Biochemist: The starting design is a nanobody with this sequence: QVQLQESGGGLVQPGGSLRLSCIASGRGVSIYEYGWFRQVPGKERTFVSGITAIFGNTYYVNSVKGRFTISRDRAKNTVYLQMNSLKPEDTAVYYCAALDLSSGTEYWGQGTQVTVSS

Its target is a Bradyrhizobium HicA family toxin from a type II toxin-antitoxin system: MSQIDKLKDSFGDCRGTYRYRDFERLITAMGFAQLRAGKTGGSRRKFMHGMTKSMIFLDEPHDGEMRPAMVRRLQEQLENLGLL

Predicted complex (target, then binder):
């Protein structure tokens, strides 16, 4: 089982907070690329899946930990894309 | 200048296997991300599997996980899709795609027919 497979399982099974850097690593391995933040970017992040053109939008957490509501939303989004 | 040539499609019984190949030629083909898509007549082309450019991480749509395996031979600039435990719903034209993430440029092959029927 690869490092990415382990991240995929841990994110898919997560019911609490999740480390942003691990999530970023996971979706990058899934083929997402971060699009350039606009001039008002701040903590906002936009990712596009290169093969499918699907988009992920989120605010990067200040403390590096994604909150449970954000985790659940992104789990659902990835599941709907067939990537989880 | 980039060209993708698929091969390996055909007619197979349910439960059977096929291996698709995609040979890439042209500038930059060694550093692109590759994927497989499929299309049933009258429907949109849908994603099947991908392999990332740098790390070679593989990913799949849920319906093919555990049955299909994408791989890459960098020396031959060839990407493969090993399809096992084939089902009638896998019947489609399969397309190889390449993506230059730095420019957003996409390249597509001509497609190869896969038919799964008894």
């Amino acid at each position: 089982m690869s490092q990415i497979d382990k991240l995929k399982d841990s994110f898919g099974d997560c019911r609490g907070t999740y480390r942003y850097r691990d999530f970023e690593r996971l979706i990058t391995a899934m083929g997402f690329a971060q699009l350039r933040a606009g001039k008002t970017g701040g903590s906002r992040r936009k990712f596009m899946h290169g093969m499918t053109k699907s988009m992920i939008f989120l605010d990067e957490p200040h403390d590096g930990e994604m909150r449970p509501a954000m985790v659940r939303r992104l789990q659902e989004q990835l599941e709907n894309l067939g990537l989880l | 200048q980039v060209q993708l040539q698929e091969s390996g499609g055909g007619l197979v019984q349910p439960g059977g296997s096929l291996r698709l190949s995609c040979i890439a030629s042209g500038r930059g083909v060694s550093i692109y991300e590759y994927g497989w898509f499929r299309q049933v007549p009258g429907k949109e082309r849908t994603f099947v599997s991908g392999i990332t450019a740098i790390f070679g991480n593989t990913y799949y749509v849920n319906s093919v996980k555990g049955r299909f395996t994408i791989s890459r031979d960098r020396a031959k600039n060839t990407v493969y899709l090993q399809m096992n435990s084939l089902k009638p719903e896998d019947t489609a034209v399969y397309y190889c795609a390449a993506l230059d993430l730095s420019s957003g440029t996409e390249y597509w092959g001509q497609g190869t027919q896969v038919t799964v029927s008894s």

How does the nanobody sit?

Structural biologist: With each chain numbered sequentially, its Glu33, Phe37 and Phe47 gather around target Met51. CDR2 meets target Ala29 to Gly31, His49 and Leu83, CDR3 reaches target Gly50 and Lys53, and the framework hydrogen-bonds to the target's C-terminal backbone. However plausible, all these structures and binding effects are computed, not measured.

Biochemist: Could E33L+Y34F+A97I give the binder a tighter hold?

Structural biologist: No, a looser hold is predicted. Binder Glu33 rests against target Met51, which the other two positions only graze. The variant has no reliable pose, so contacts cannot explain the loss.

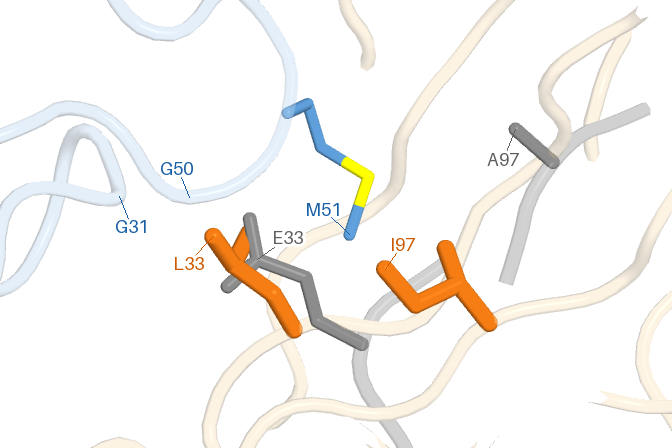
E33L and A97I near target Gly31, Gly50 and Met51, with old side chains gray, new ones orange and target residues blue. Dashes in these pictures mark polar contacts in a single prediction; only those that persist from model to model count as bonds in the text.

Biochemist: Is Y59S+L99V expected to increase affinity?

Structural biologist: No, a decrease is expected. Binder Tyr59 covers target Met30, Gly31, His49 and Leu83, and Leu99 meets target Gly50. Shrinking both probably sacrifices packing, though the new pose is uncertain.

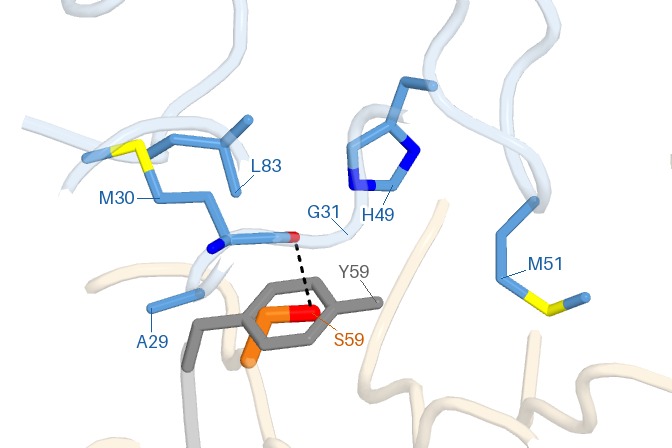
Y59S near target Met30, Gly31, His49 and Leu83.

Biochemist: Does I31K+N57F+E106F improve binding?

Structural biologist: Yes, the predicted improvement is large, and this becomes the parent sequence. In CDR2, Asn57 touched target Ala29, whereas Phe57 lies against target Lys8, Met30 and Leu83. In CDR3, position 106 trades a salt bridge with target Lys53 for packing on Met51. Binder position 31 has no lasting contact either way.

The pose also shifts, bringing binder Thr52 onto target Met30 and binder Phe55 onto target Ile4 and Ala29, while binder Glu33 and Tyr59 lose their packing on target Met51 and Met30, respectively. Rings plausibly suit these methionine-bearing patches better than polar groups do, but no single substitution can take the credit.

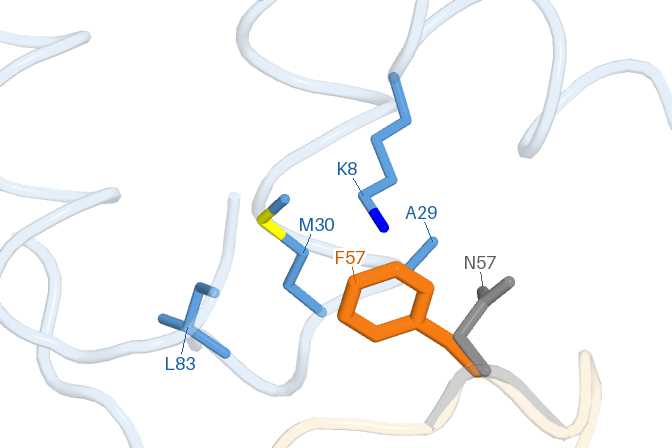
N57F near target Lys8, Ala29, Met30 and Leu83, with the old binder laid onto the new pose.

Biochemist: True or false: T52W would boost affinity.

Structural biologist: False; predicted affinity falls sharply. Binder Thr52 hydrogen-bonds to the backbone of target Ala29 and nestles against Met30. Tryptophan yields no dependable pose, probably because it is too bulky and lacks the hydroxyl.

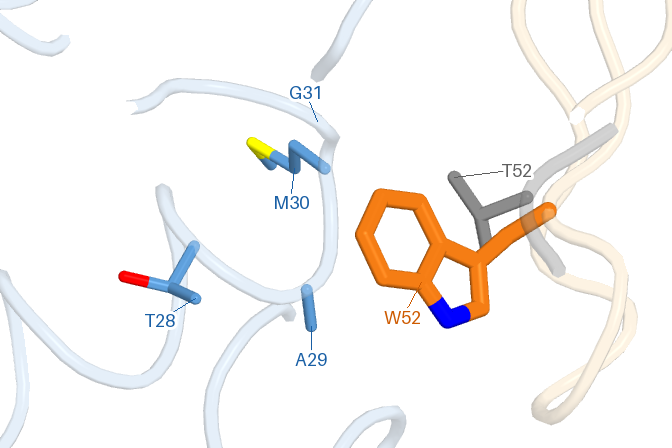
T52W near target Ala29, Met30 and Gly31.

Biochemist: Is binding worse or better with F57P?

Structural biologist: Far worse, as modelled, with no convincing pose. Proline presumably cannot replace the aromatic ring against target Lys8, Met30 and Leu83, and may distort CDR2's backbone.

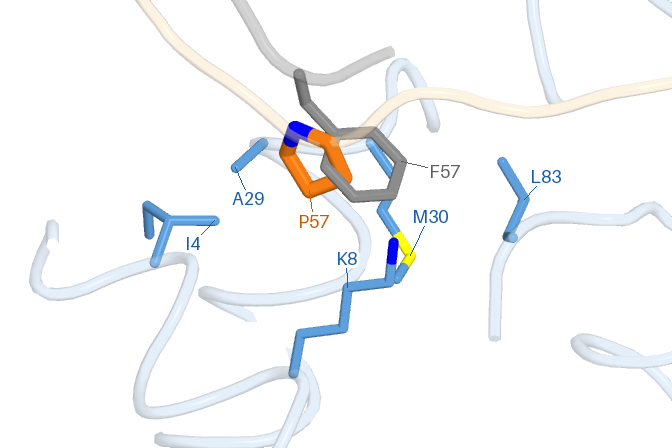
F57P near target Lys8, Met30 and Leu83.

Biochemist: Is E33N+T52A+F57W a stronger or weaker binder than the parent sequence?

Structural biologist: A much weaker one, by prediction. Binder Glu33 now only brushes target Gly31 and Met51, so losing the hydroxyl at 52 or enlarging the ring at 57 seems the likelier cause. Without a trustworthy pose, that remains inference.

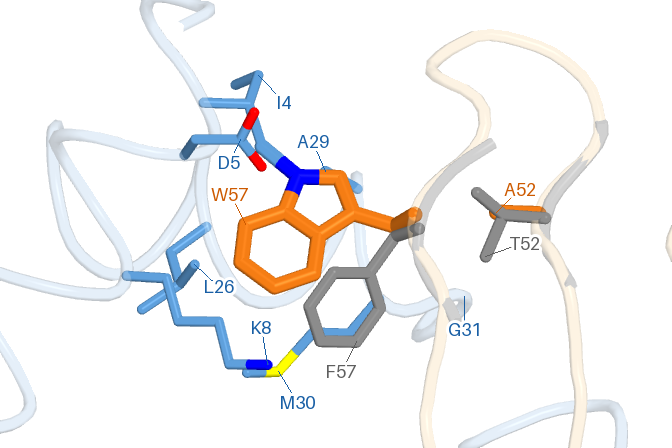
F57W and T52A near target Ile4, Lys8, Ala29 and Met30.

Biochemist: Could F106L tighten the hold?

Structural biologist: No, the computed hold is looser. Phenylalanine presses on target Met51, which leucine hardly reaches. A new hydrogen bond from binder Tyr59 to target His49 apparently does not compensate.

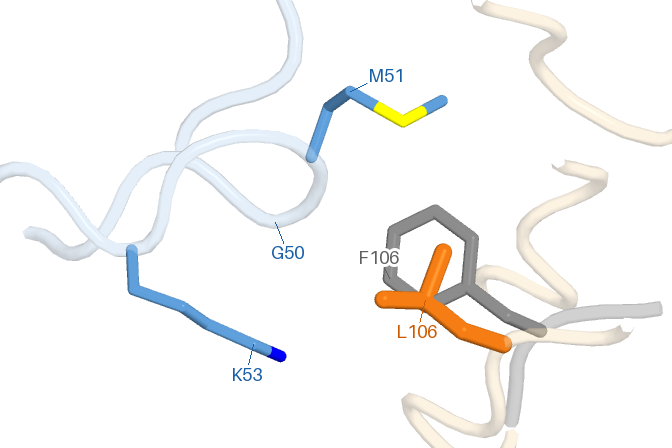
F106L near target Gly50, Met51 and Lys53.

Biochemist: Is A53N+G104D expected to raise affinity?

Structural biologist: Yes, an increase is expected, and both substitutions join the parent sequence. Binder Gly104 scarcely met target Lys53; Asp104 forms a salt bridge with it, and binder Phe106 now leans on that lysine too. Binder position 53 makes no steady contact before or after, so charge pairing is the likelier explanation, though it is not isolated here.

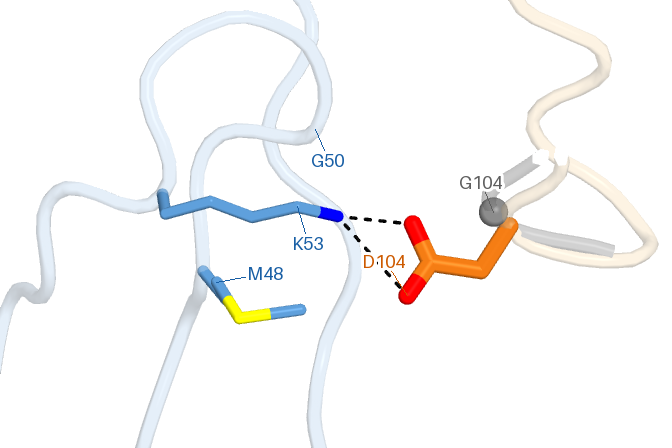
G104D near target Met48, Gly50 and Lys53.

Biochemist: Does the K31L variant represent an improvement?

Structural biologist: Yes, a predicted improvement, and it is carried forward. Neither side chain at this CDR1 position steadily touches the target. Elsewhere, binder Asn62 gains a hydrogen bond to the backbone of target Glu79, and binder Tyr59 loses packing on target Met51. The contacts offer no direct explanation.

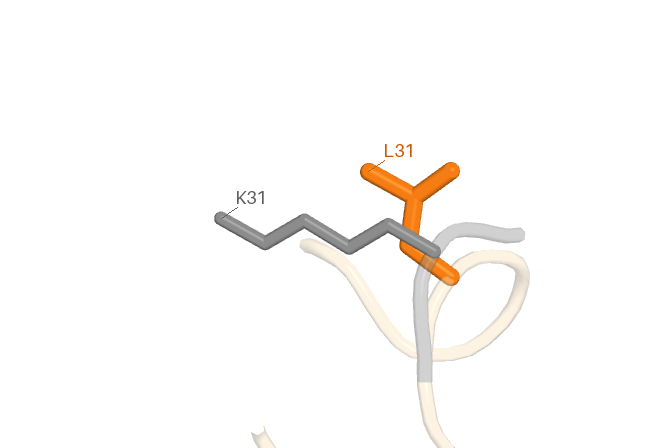
K31L, with no target residue close enough to be drawn.

Biochemist: True or false: Y34L+F57L+L99F would boost affinity.

Structural biologist: False; modelled affinity goes down. Binder positions 34 and 99 keep their contacts, but Leu57 exchanges target Lys8 and Leu83 for Ile4 and Ala29, retaining Met30. Binder Thr52, Asn62 and Lys65 each lose a hydrogen bond to the target's backbone, suggesting that Phe57 helps seat the wider interface.

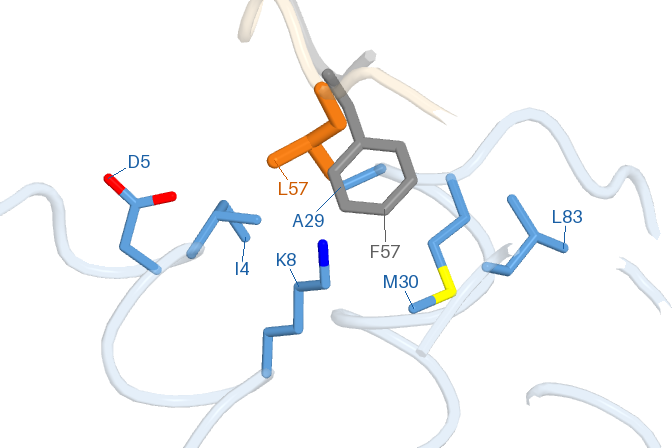
F57L near target Ile4, Lys8, Ala29, Met30 and Leu83.

Biochemist: Is binding worse or better with Y59F+L99V+F106M?

Structural biologist: Much worse, in the prediction. Binder Phe59 keeps target His49 and Leu83 and adds Met51, while Val99 still meets target Gly50 and Met51. Binder Met106, however, only skims target Met51 and Lys53, where the ring sat snugly. That loss probably contributes, though all three substitutions may matter.

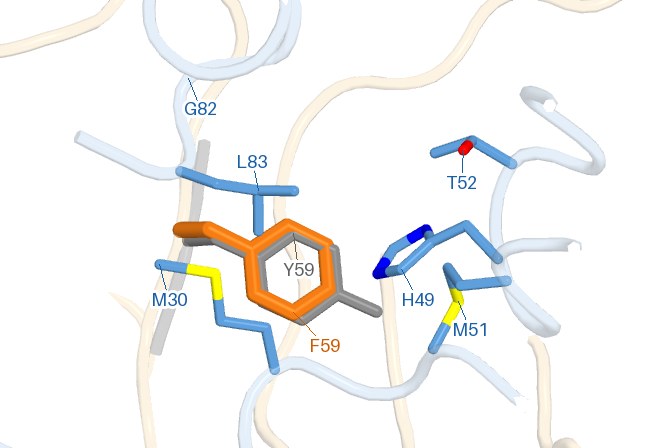
Y59F near target His49, Met51 and Leu83.

Biochemist: Which describes the Y59D variant, stronger or weaker than the parent sequence?

Structural biologist: Weaker, as computed. Binder Asp59 hydrogen-bonds to target His49 instead of packing against it, and still touches Leu83. Binder Leu101 picks up target Ala33, but framework hydrogen bonds to target Glu79 and Leu84 disappear. A small, charged group seems a poor replacement for the ring.

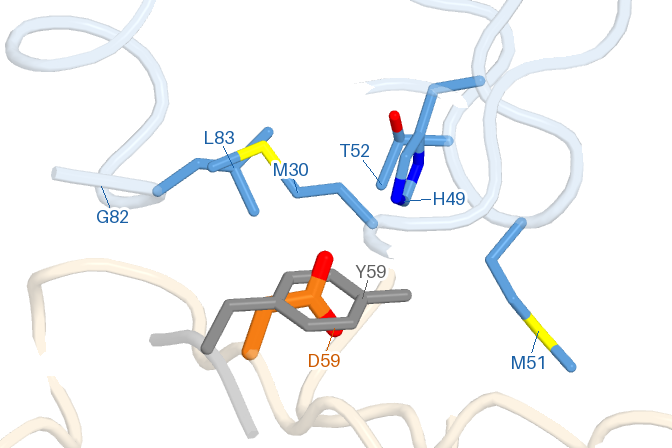
Y59D near target His49, Met51 and Leu83.

Biochemist: Could Y32M+F55Y+S103T give a tighter hold?

Structural biologist: No, a looser one is predicted. Binder Tyr55 touches target Ile4 and Ala29 just as phenylalanine does, and the other two positions stay without stable contacts. A hydroxyl may be unwelcome on that nonpolar patch, but the contacts do not settle it.

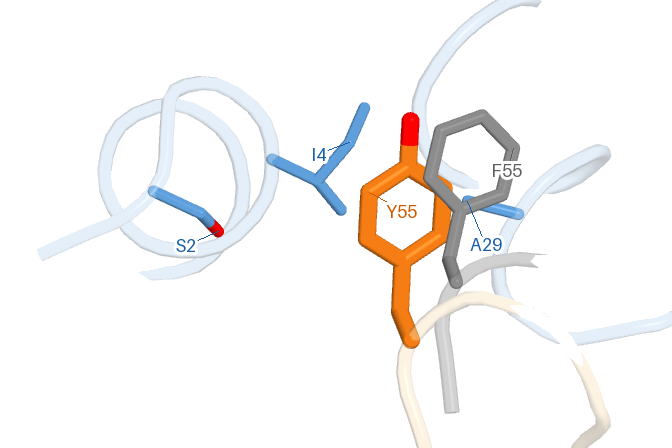
F55Y near target Ser2, Ile4 and Ala29.

Biochemist: Is L99V alone expected to increase affinity?

Structural biologist: No, a decrease is expected. Leucine spans target Gly50 and Met51, whereas valine reaches only Met51. Binder Leu101 takes up target Gly50, but binder Phe57 loses target Leu83. Leucine's extra length appears useful.

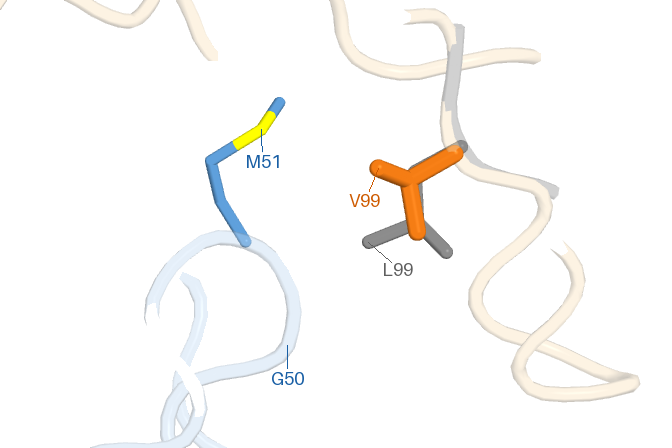
L99V near target Gly50 and Met51.

Biochemist: Does D104Y improve binding?

Structural biologist: No, it is a predicted regression. Tyrosine lies against target Met48 and Gly50 but gives up the salt bridge to Lys53, and binder Phe57 again loses target Leu83. Charge seems worth more here than added bulk.

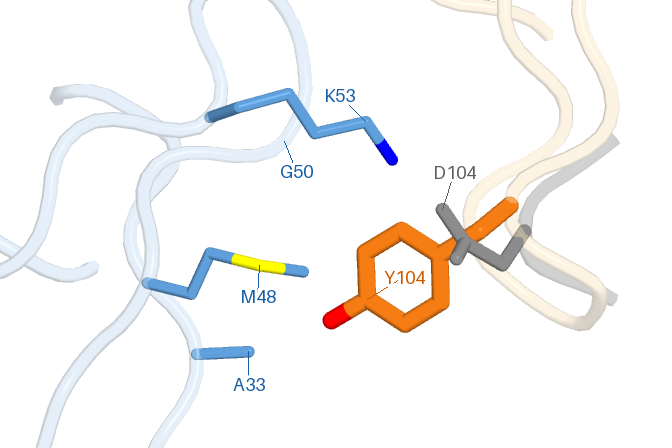
D104Y near target Met48, Gly50 and Lys53.

Biochemist: True or false: F57I+Y59F would boost affinity.

Structural biologist: False; computed affinity drops. Binder Ile57 contacts target Ala29 and Met30, leaving Lys8 and Leu83. Binder Phe59 adds target Met51 and Thr52, and binder Leu101 adds target Gly31. Yet the same hydrogen bonds vanish as in the Leu57 variant, again hinting that an aliphatic side chain seats the binder less well.

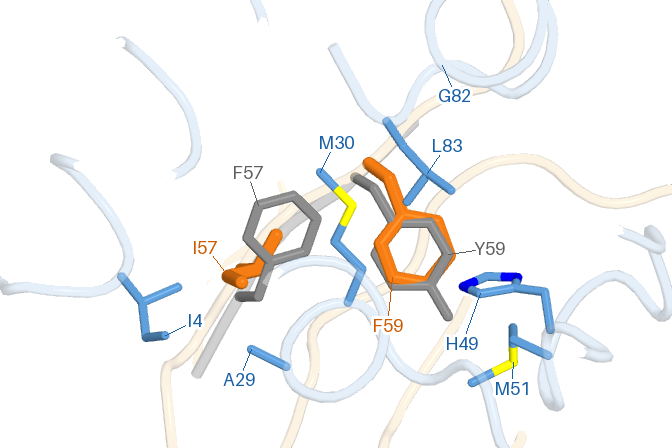
Y59F and F57I near target Ala29, Met30, His49, Met51 and Leu83.

Biochemist: Which design is best overall?

Structural biologist: The one carrying I31L+A53N+N57F+G104D+E106F, predicted to bind far better than the start, with a confidently modelled interface: QVQLQESGGGLVQPGGSLRLSCIASGRGVSLYEYGWFRQVPGKERTFVSGITNIFGFTYYVNSVKGRFTISRDRAKNTVYLQMNSLKPEDTAVYYCAALDLSSDTFYWGQGTQVTVSS

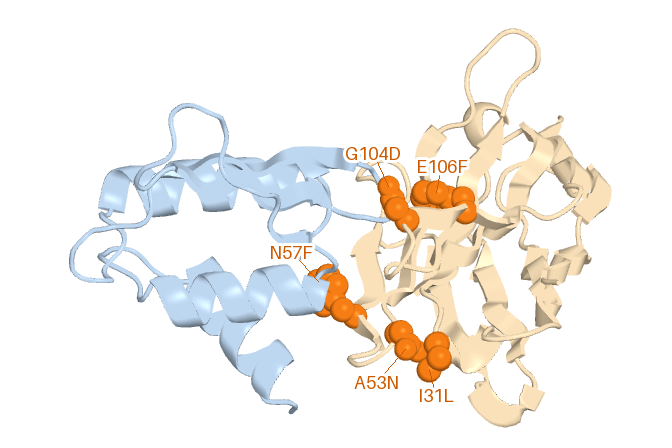
The whole final complex, with the target pale blue, the binder pale orange and side chains that differ from the start as orange spheres.

Biochemist: What does this target want from a binder?

Structural biologist: The predictions favor nonpolar cover around its Met30 and Met51. Near the first, they favor binder Phe57 against target Lys8, Met30 and Leu83, flanked by binder Phe55 and Tyr59, with a small Thr52 hydrogen-bonding to the target's backbone. Around the second, they favor binder Phe106 and Leu99 alongside framework Phe37 and Phe47. Binder Asp104 supplies a negative charge for target Lys53, while framework Asn62 and Lys65 hold the target's C-terminal backbone. Leucine is preferred to lysine at binder position 31, for unclear reasons.

In the binder, they disfavor bulk at 52, proline at 57, aspartate at 59, a shorter side chain at 99, and losing the charge at 104 or the ring at 106. Other replacements at 55, 57 and 59 also fare worse, though only ever in combination with further substitutions.